Side-chain substitutions in a minibinder against glucose PTS transporter subunit IIA

The target was subunit IIA of the glucose PTS transporter from Pseudomonas aeruginosa, part of a bacterial system that couples sugar uptake to phosphorylation. The site combined a β-sheet surface with neighbouring loops and helices, and the 67-residue starting binder met it mainly through helix 3.

Target sequence, possibly one domain of the protein: MNNKNLALKAPLSGPVMPLNRVPDPVFSSGTLGEGIAIDPLNDCLHAPCAGLVSHLARTRHALSLRADNGAELLLHVGLDTVQLQGEGFEALVEEGARVIEGQPLLRFDLDRVARGSRSLITVMILTNGDGFQVRPLTTNPVEVGAPLLQLSPEKAEQRPANPAPGEGSAQRQVRGRARVAHHGGLHARPAALLRKTAQGFSSQAELHFAGQVASVDSLVGIMGLGVAEQDEVEVICRGEDSEAALDALLAALASEVGGQAVLGRQSRRPTPWLTERHGYDPTWPGGRRTGRGRGDLSRRRQRGGPRRPARGPRQR

Starting binder: MSDEDMTFEQFLKRHGLEDVVFNVPNQVKRYLKKNGYSEDDVKIGYAAAKRYQVKAHMEGYPIEDDD

Predicted starting complex, target first:
Amino acid sequence: MNNKNLALKAPLSGPVMPLNRVPDPVFSSGTLGEGIAIDPLNDCLHAPCAGLVSHLARTRHALSLRADNGAELLLHVGLDTVQLQGEGFEALVEEGARVIEGQPLLRFDLDRVARGSRSLITVMILTNGDGFQVRPLTTNPVEVGAPLLQLSPEKAEQRPANPAPGEGSAQRQVRGRARVAHHGGLHARPAALLRKTAQGFSSQAELHFAGQVASVDSLVGIMGLGVAEQDEVEVICRGEDSEAALDALLAALASEVGGQAVLGRQSRRPTPWLTERHGYDPTWPGGRRTGRGRGDLSRRRQRGGPRRPARGPRQR
Amino acid sequence: MSDEDMTFEQFLKRHGLEDVVFNVPNQVKRYLKKNGYSEDDVKIGYAAAKRYQVKAHMEGYPIEDDD
Repeated sequence: MNNKNLALKAPLSGPVMPLNRVPDPVFSSGTLGEGIAIDPLNDCLHAPCAGLVSHLARTRHALSLRADNGAELLLHVGLDTVQLQGEGFEALVEEGARVIEGQPLLRFDLDRVARGSRSLITVMILTNGDGFQVRPLTTNPVEVGAPLLQLSPEKAEQRPANPAPGEGSAQRQVRGRARVAHHGGLHARPAALLRKTAQGFSSQAELHFAGQVASVDSLVGIMGLGVAEQDEVEVICRGEDSEAALDALLAALASEVGGQAVLGRQSRRPTPWLTERHGYDPTWPGGRRTGRGRGDLSRRRQRGGPRRPARGPRQR
Repeated sequence: MSDEDMTFEQFLKRHGLEDVVFNVPNQVKRYLKKNGYSEDDVKIGYAAAKRYQVKAHMEGYPIEDDD
């Protein structure tokens, strides 16, 4: 409840590797979170901690585990293994089950999975990493049950809006708001523009959004605010030239950086969320709705009549 | 209350957002912040969207990057 410290144990035996070496862009890019990979030498996945099985894939190659400290973990056996459609996998637990540390979760046929998939490399990913620091405990091959990752409390990125006493007390402070005009929000290119703009001034500057604060000197901090196109951010500047710095930063936020206007942007394969808003089909258990299945399910679906538009976001 | 266990579908229904299109969890976070939702609701909605994204990936649906 109040203890975010947890040593996750190795769910498999084998050599370990960082996620950025996994030959799968979804895992290696960090899209799903931070974690670690194992090249398995055994055929049974074990629980890295006590918790609740919050989701079990229909094909039994992967599951999510909610640890008692609130960490959400993805355990995914092999790469592209959903395509085996359950062949070579056996679940030893059910969705919703409580498990203890070291409990067998999934069994798999090493030879069949290795021949039918891209790789046996198995990942353990912390998918809700916003409350945790993740630290590997070893780079050596592990045995099931060996300490593998240390989870610990992450210090909040939020800071007081006020400076510490005695640091900025003699300086002018100004603030303003700007609506972000950058396509895709404050991603790497606009974040770099803001930092470069601020470097032309002696003032210190911060962005405030949704109760979070980032220094304009921190690209990671700016990007971590989660600001989208047309979101409004507050800029606070402190220093002798704070008014000029503020004006420049507000203009940089409101100007278009041509990220989307530049031809030759790295085109991602146009692999949309296949069919539905939200990327999830409520009829999933009753049919295949993904393009990967190749099944054509051209059936009329029940769709009630026209719906009223969603109400505004206001709360009373 | 176990609002932190709420599914993404339940979150959308509670807030009347079933007709809003979201492709990635960061879009949910941004939408909720832009539209004046509380910090708790933003946290709950983002976490639910993230769990939805992970489940979608496990079941073979492609997922998008947040670029």

All structures and outcomes were computed rather than measured. Each trial altered the best binder so far, called the working design, and was compared with it. Substitutions were carried forward only where stated.

Trial 1. Q53E+M58I scored below the working design. In helix 3, Gln53 had packed against target Leu32 and Trp273, and Met58 against target His55, Ala62, Leu63 and Leu74. The variant could not be placed with confidence. A charge beside nonpolar groups or a shorter, β-branched replacement for methionine could each have been responsible.

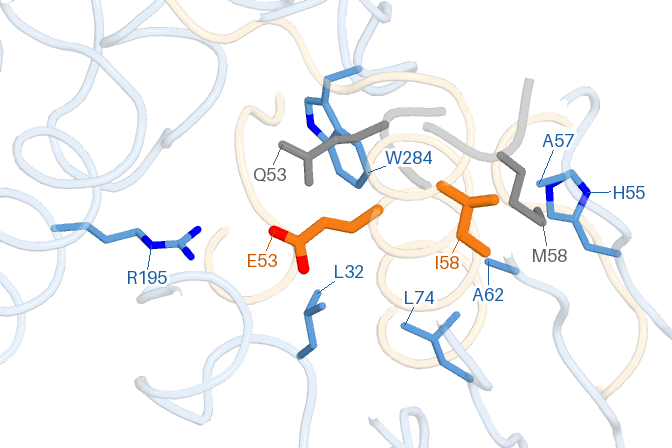
Q53E and M58I near target Leu32, His55, Ala62 and Leu74, with old side chains gray, new ones orange and target residues blue. Only one of the repeated predictions is pictured each time, with dashes for its possible hydrogen bonds; the description keeps to bonds found in a majority of the models.

Trial 2. E59D+I63S was predicted to weaken binding. Glu59, in helix 3, had hydrogen-bonded to target His55 and the Arg58 backbone, while the loop residue Ile63 lay against target Val26 and Leu32. No reliable pose emerged. Aspartate may have been too short for those bonds, and serine offered little nonpolar surface.

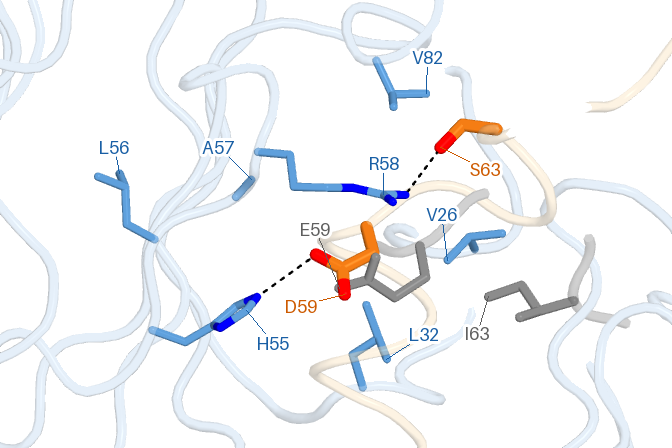
E59D and I63S near target Val26, Leu32, His55 and Arg58.

Trial 3. D19N+R30Q gave a poorer predicted binder. Neither Asp19, in a loop, nor Arg30, in helix 2, had touched the target consistently, so contacts did not explain why removing their charges left the pose uncertain.

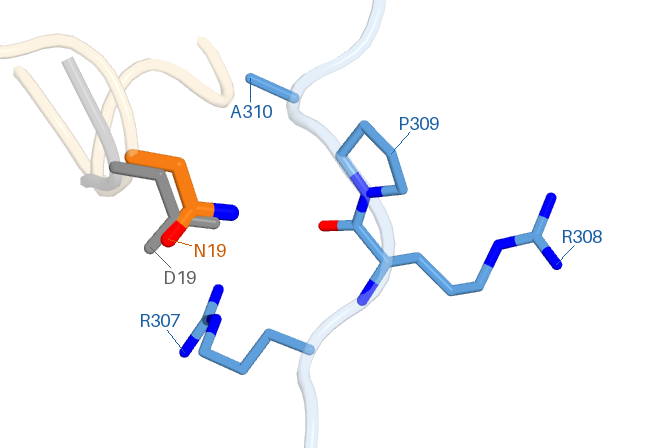
D19N near target Arg307, Arg308 and Pro309, with the variant laid onto the earlier pose.

Trial 4. With E39V+E59Q, the modelled interface deteriorated. Both sites lay in helix 3, but only Glu59 had steady target contacts, and the variant had no dependable placement. Glutamine kept the length of glutamate without its charge, which may have mattered beside target His55 and Arg58, although an effect of Val39 could not be excluded.

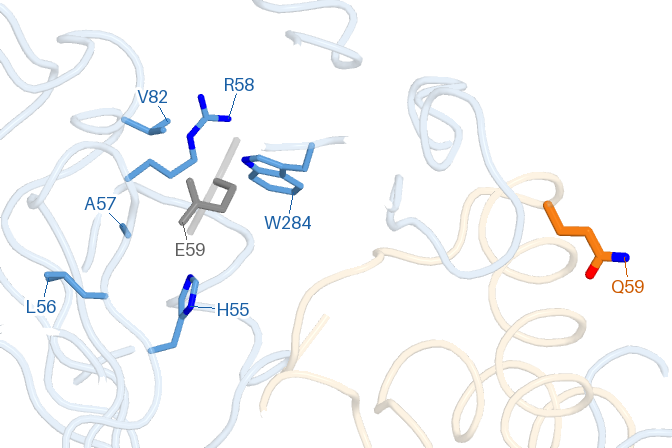
E59Q near target His55, Ala57 and Arg58, with the variant laid onto the earlier pose.

Trial 5. V24S+K34R scored far above the working design. Loop residue Val24 had grazed target Trp273, whereas Ser24 made no steady contact. In helix 2, Lys34 had lacked a regular partner, and Arg34 only brushed target Ala228. The pose shifted, but these marginal contacts did not account for the gain. Both substitutions were carried forward.

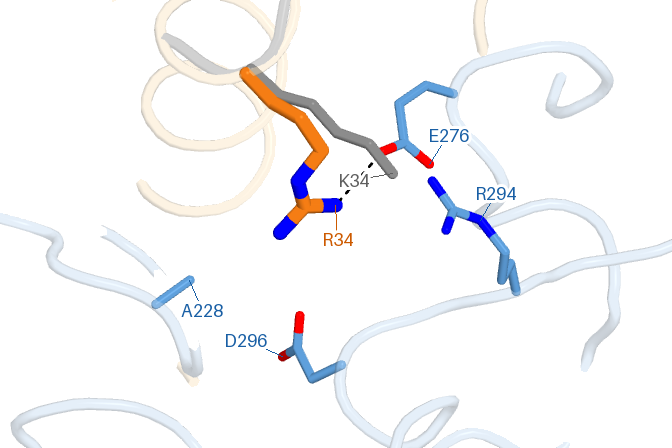
K34R near target Ala228, Glu276 and Asp296, with the old binder laid onto the new pose.

Trial 6. N23Y+Y52V was a much poorer predicted binder. Loop residue Asn23 had lightly touched target Trp273, and Tyr52, in helix 3, had rested on target Trp284. The variant could not be docked reliably, perhaps because valine gave up the aromatic packing or because tyrosine crowded the loop.

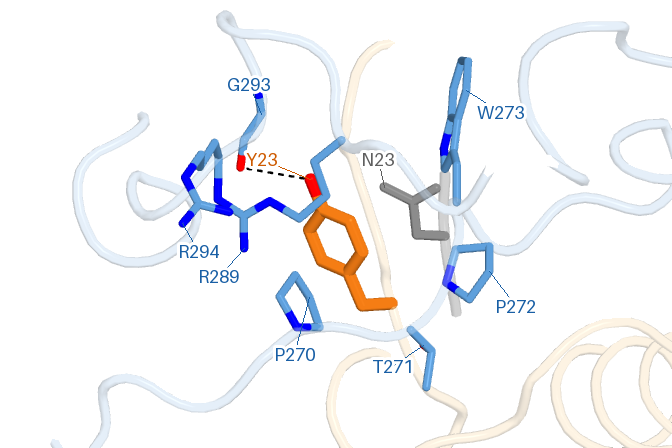
N23Y near target Pro270, Pro272 and Trp273.

Trial 7. E39L+D67Y was predicted to weaken binding greatly. Glu39 had no regular target partner, and the C-terminal Asp67 had only skimmed target Arg268. Replacing both acids with hydrophobic residues left the pose unresolved, a loss these sparse contacts did not explain.

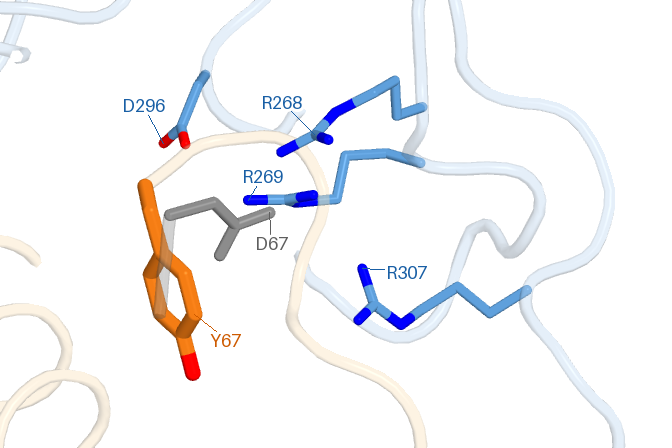
D67Y near target Arg268 and Arg269, with the variant laid onto the earlier pose.

Trial 8. The modelled interface deteriorated sharply with E39R+P62L. Neither Glu39 nor Pro62, in the loop after helix 3, had made steady target contact, yet no trustworthy pose was found. The charge reversal, or a looser loop without proline, may have acted indirectly.

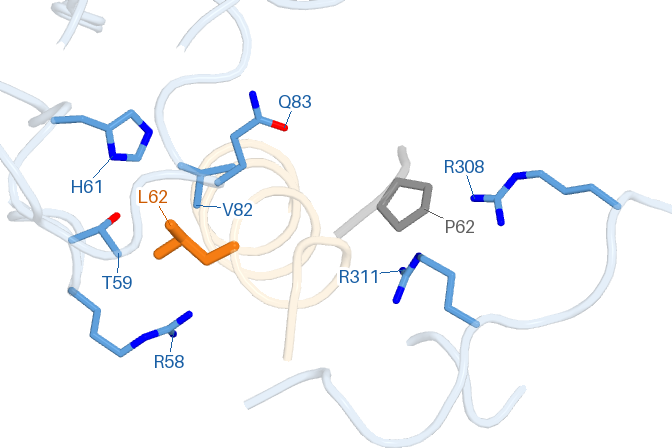
P62L near target Arg58, His61 and Val82, with the variant laid onto the earlier pose.

Trial 9. K50D+Y61L scored far below the working design. Lys50, in helix 3, had hydrogen-bonded to the backbone of target Thr31 and packed against target Leu32 and Thr127. Loop residue Tyr61 had lain against target Arg311. The variant's placement was uncertain. Aspartate lacked lysine's reach and hydrogen-bond donor, and leucine lacked the ring, so either change may have contributed.

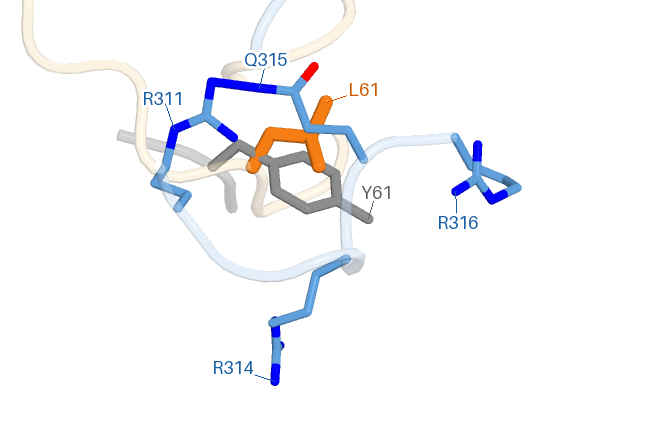
Y61L near target Arg311 and Arg314, with the variant laid onto the earlier pose.

Trial 10. K33M+R51K yielded a poorer predicted binder. In helix 2, Lys33 had hydrogen-bonded to the backbone of target Leu225, whereas Met33 packed against target Met223. In helix 3, Lys51 remained a positive charge near target Arg66, as Arg51 had been. The pose moved, and binder Glu59 lost its packing on target Ala57. The new nonpolar contact apparently did not offset these losses.

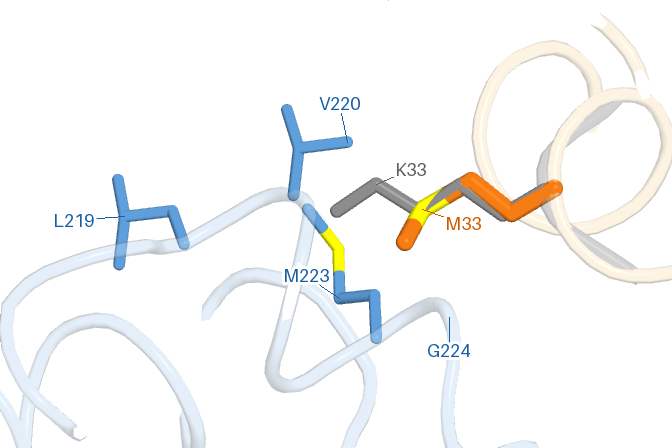
K33M near target Val220 and Met223, with the old binder laid onto the new pose.

Trial 11. K43N+H57V left predicted binding essentially unchanged. Both sites lay in helix 3, and position 43 made no steady contact with either residue. Val57 packed against target Val26, Phe27 and Leu32 as His57 had, suggesting that this patch did not require histidine's polar groups. As the pose shifted, binder Met58 gained a backbone hydrogen bond to target His61, while binder Ile63 lost contact with target Leu32. The working design was retained.

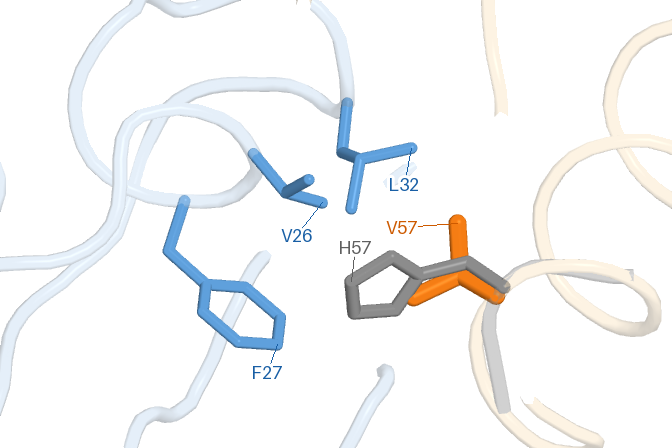
H57V near target Val26, Phe27 and Leu32, with the old binder laid onto the new pose.

Trial 12. H57F+D65I was predicted to strengthen binding greatly. Phe57 kept the contacts with target Val26, Phe27 and Leu32 and also reached target His76. In the C-terminal loop, Asp65 had hydrogen-bonded to target Thr31, whereas Ile65 packed against target Pro25 and Val26. The pose shifted, and binder Glu64 gained contact with target Pro270. Fuller coverage of the hydrophobic patch was a plausible cause, though neither substitution was tested alone. Both were carried forward.

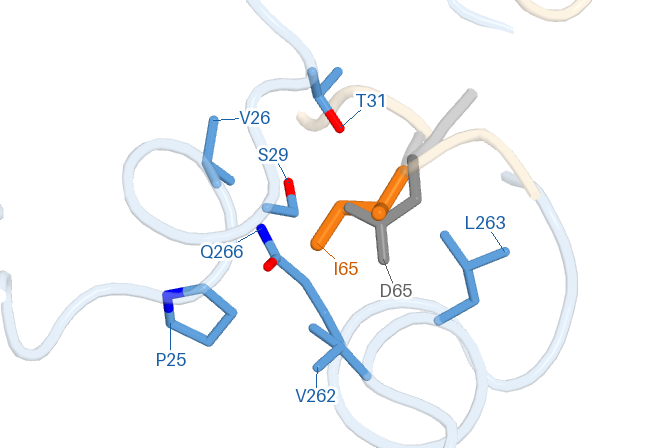
D65I near target Pro25, Val26 and Thr31, with the old binder laid onto the new pose.

Trial 13. E4L+V54M scored below the working design. In the N-terminal loop, Glu4 had made a backbone hydrogen bond to target Arg66, while Leu4 had no steady contact. In helix 3, Met54 kept valine's packing on target Leu74 and Thr127 and extended to target Ser64 and Glu72. The binder shifted, and its Glu64 left target Pro270. The lost bond, or extra bulk against polar neighbours, may have outweighed the added packing.

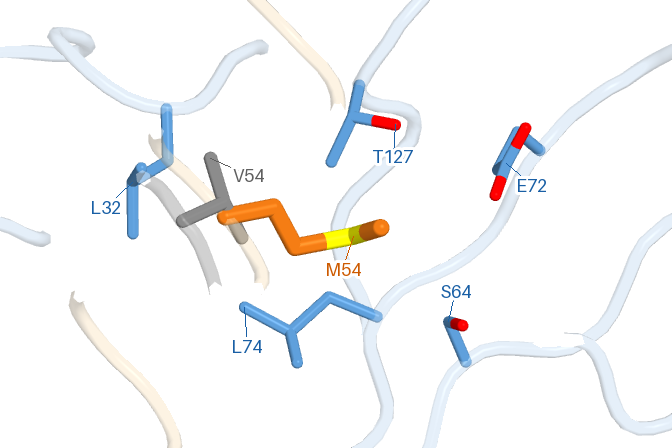
V54M near target Ser64, Glu72, Leu74 and Thr127.

Trial 14. E59M+Y61H produced a far poorer predicted binder, with no credible pose. Tyr61 by then had no steady target contact, whereas Glu59 hydrogen-bonded to target His55 and the Arg58 backbone and packed on target Ala57 and Arg58. Methionine was ill suited to such bonds, making it the likelier, though unproven, cause.

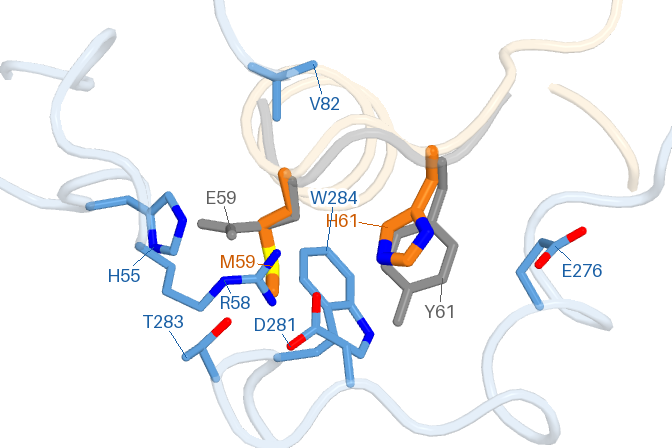
E59M and Y61H near target His55, Arg58 and Trp284, with the variant laid onto the earlier pose.

Trial 15. Under K55H+A56G, the modelled interface deteriorated. Binder His55 kept lysine's packing on target His55 and added target Trp284, which Gly56 also grazed where Ala56 had made no steady contact. The pose shifted, however, and binder Phe57 lost target His76. Glycine may have destabilised helix 3, or the new ring may have displaced it.

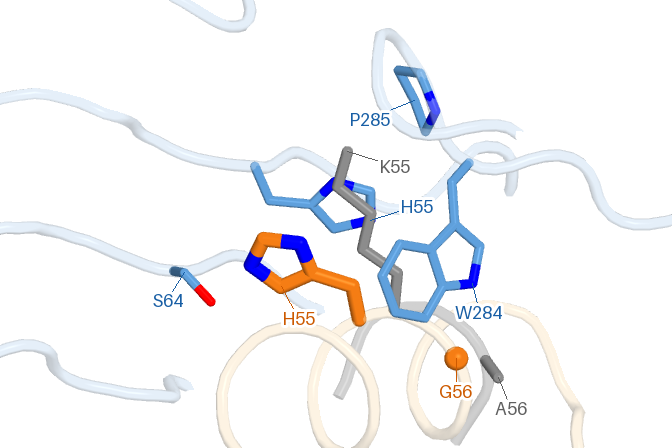
K55H and A56G near target His55, Trp284 and Pro285.

Trial 16. F22L+P25L was predicted to weaken binding. Loop residue Phe22 had no regular target partner, and Leu22 only brushed target Pro313. In helix 2, Pro25 had packed against target Trp273, while Leu25 made no steady contact. The binder adopted a different pose, possibly because proline had both shaped the helix and fitted the indole ring.

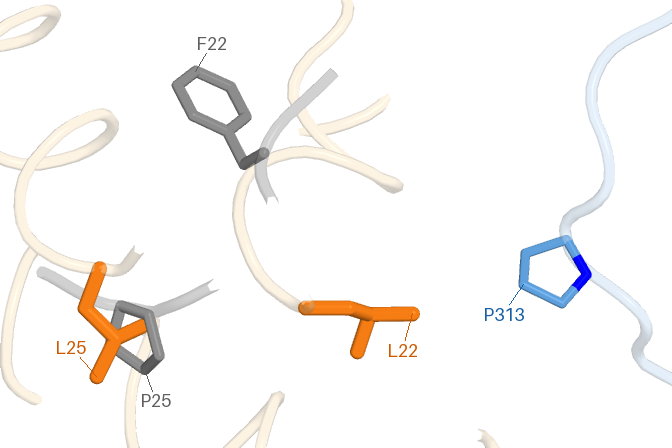
F22L and P25L with target Pro313, the old binder laid onto the new pose.

The best design overall came from trial 12 and carried V24S+K34R+H57F+D65I. It scored far above the starting binder, and its interface was predicted with confidence.

Final binder: MSDEDMTFEQFLKRHGLEDVVFNSPNQVKRYLKRNGYSEDDVKIGYAAAKRYQVKAFMEGYPIEIDD

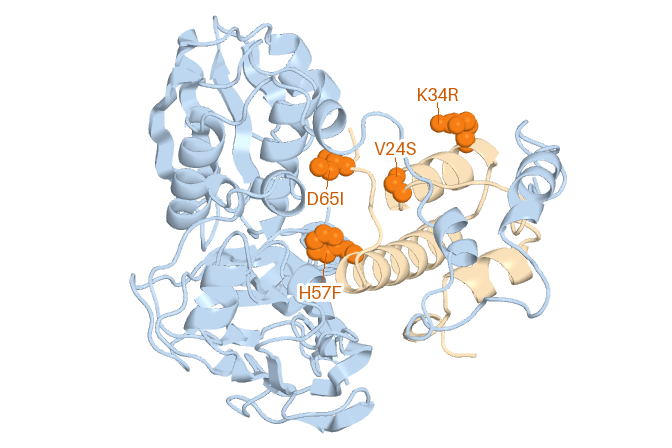
The final complex, with the target pale blue, the binder pale orange and side chains that differ from the start as orange spheres.

The predictions favored hydrophobic coverage of target Pro25, Val26, Phe27 and Leu32, supplied by binder Phe57, Ile63 and Ile65. On the sheet, they favored a compact valine at binder position 54 and a flexible methionine at 58, both against target Leu74. The polar anchors were binder Glu59, bonded to target His55 and the Arg58 backbone, binder Lys50, bonded to the target Thr31 backbone, and binder Glu4 and Asp5 at target Arg66. Binder Pro25 and Tyr52 provided ring packing on target Trp273, with Tyr52 also reaching target Trp284. Ser24 and Arg34 were favored together, for reasons the contacts did not reveal.

Because substitutions came in pairs, individual preferences remained inferences. Every variant that replaced binder Glu59 or Glu39 scored lower, even though Glu39 made no steady target contact. The predictions also argued against acids at binder positions 50 and 53, glycine at 56, and loss of the rings at 25 and 52. Added packing was not favored when established contacts were lost along with it.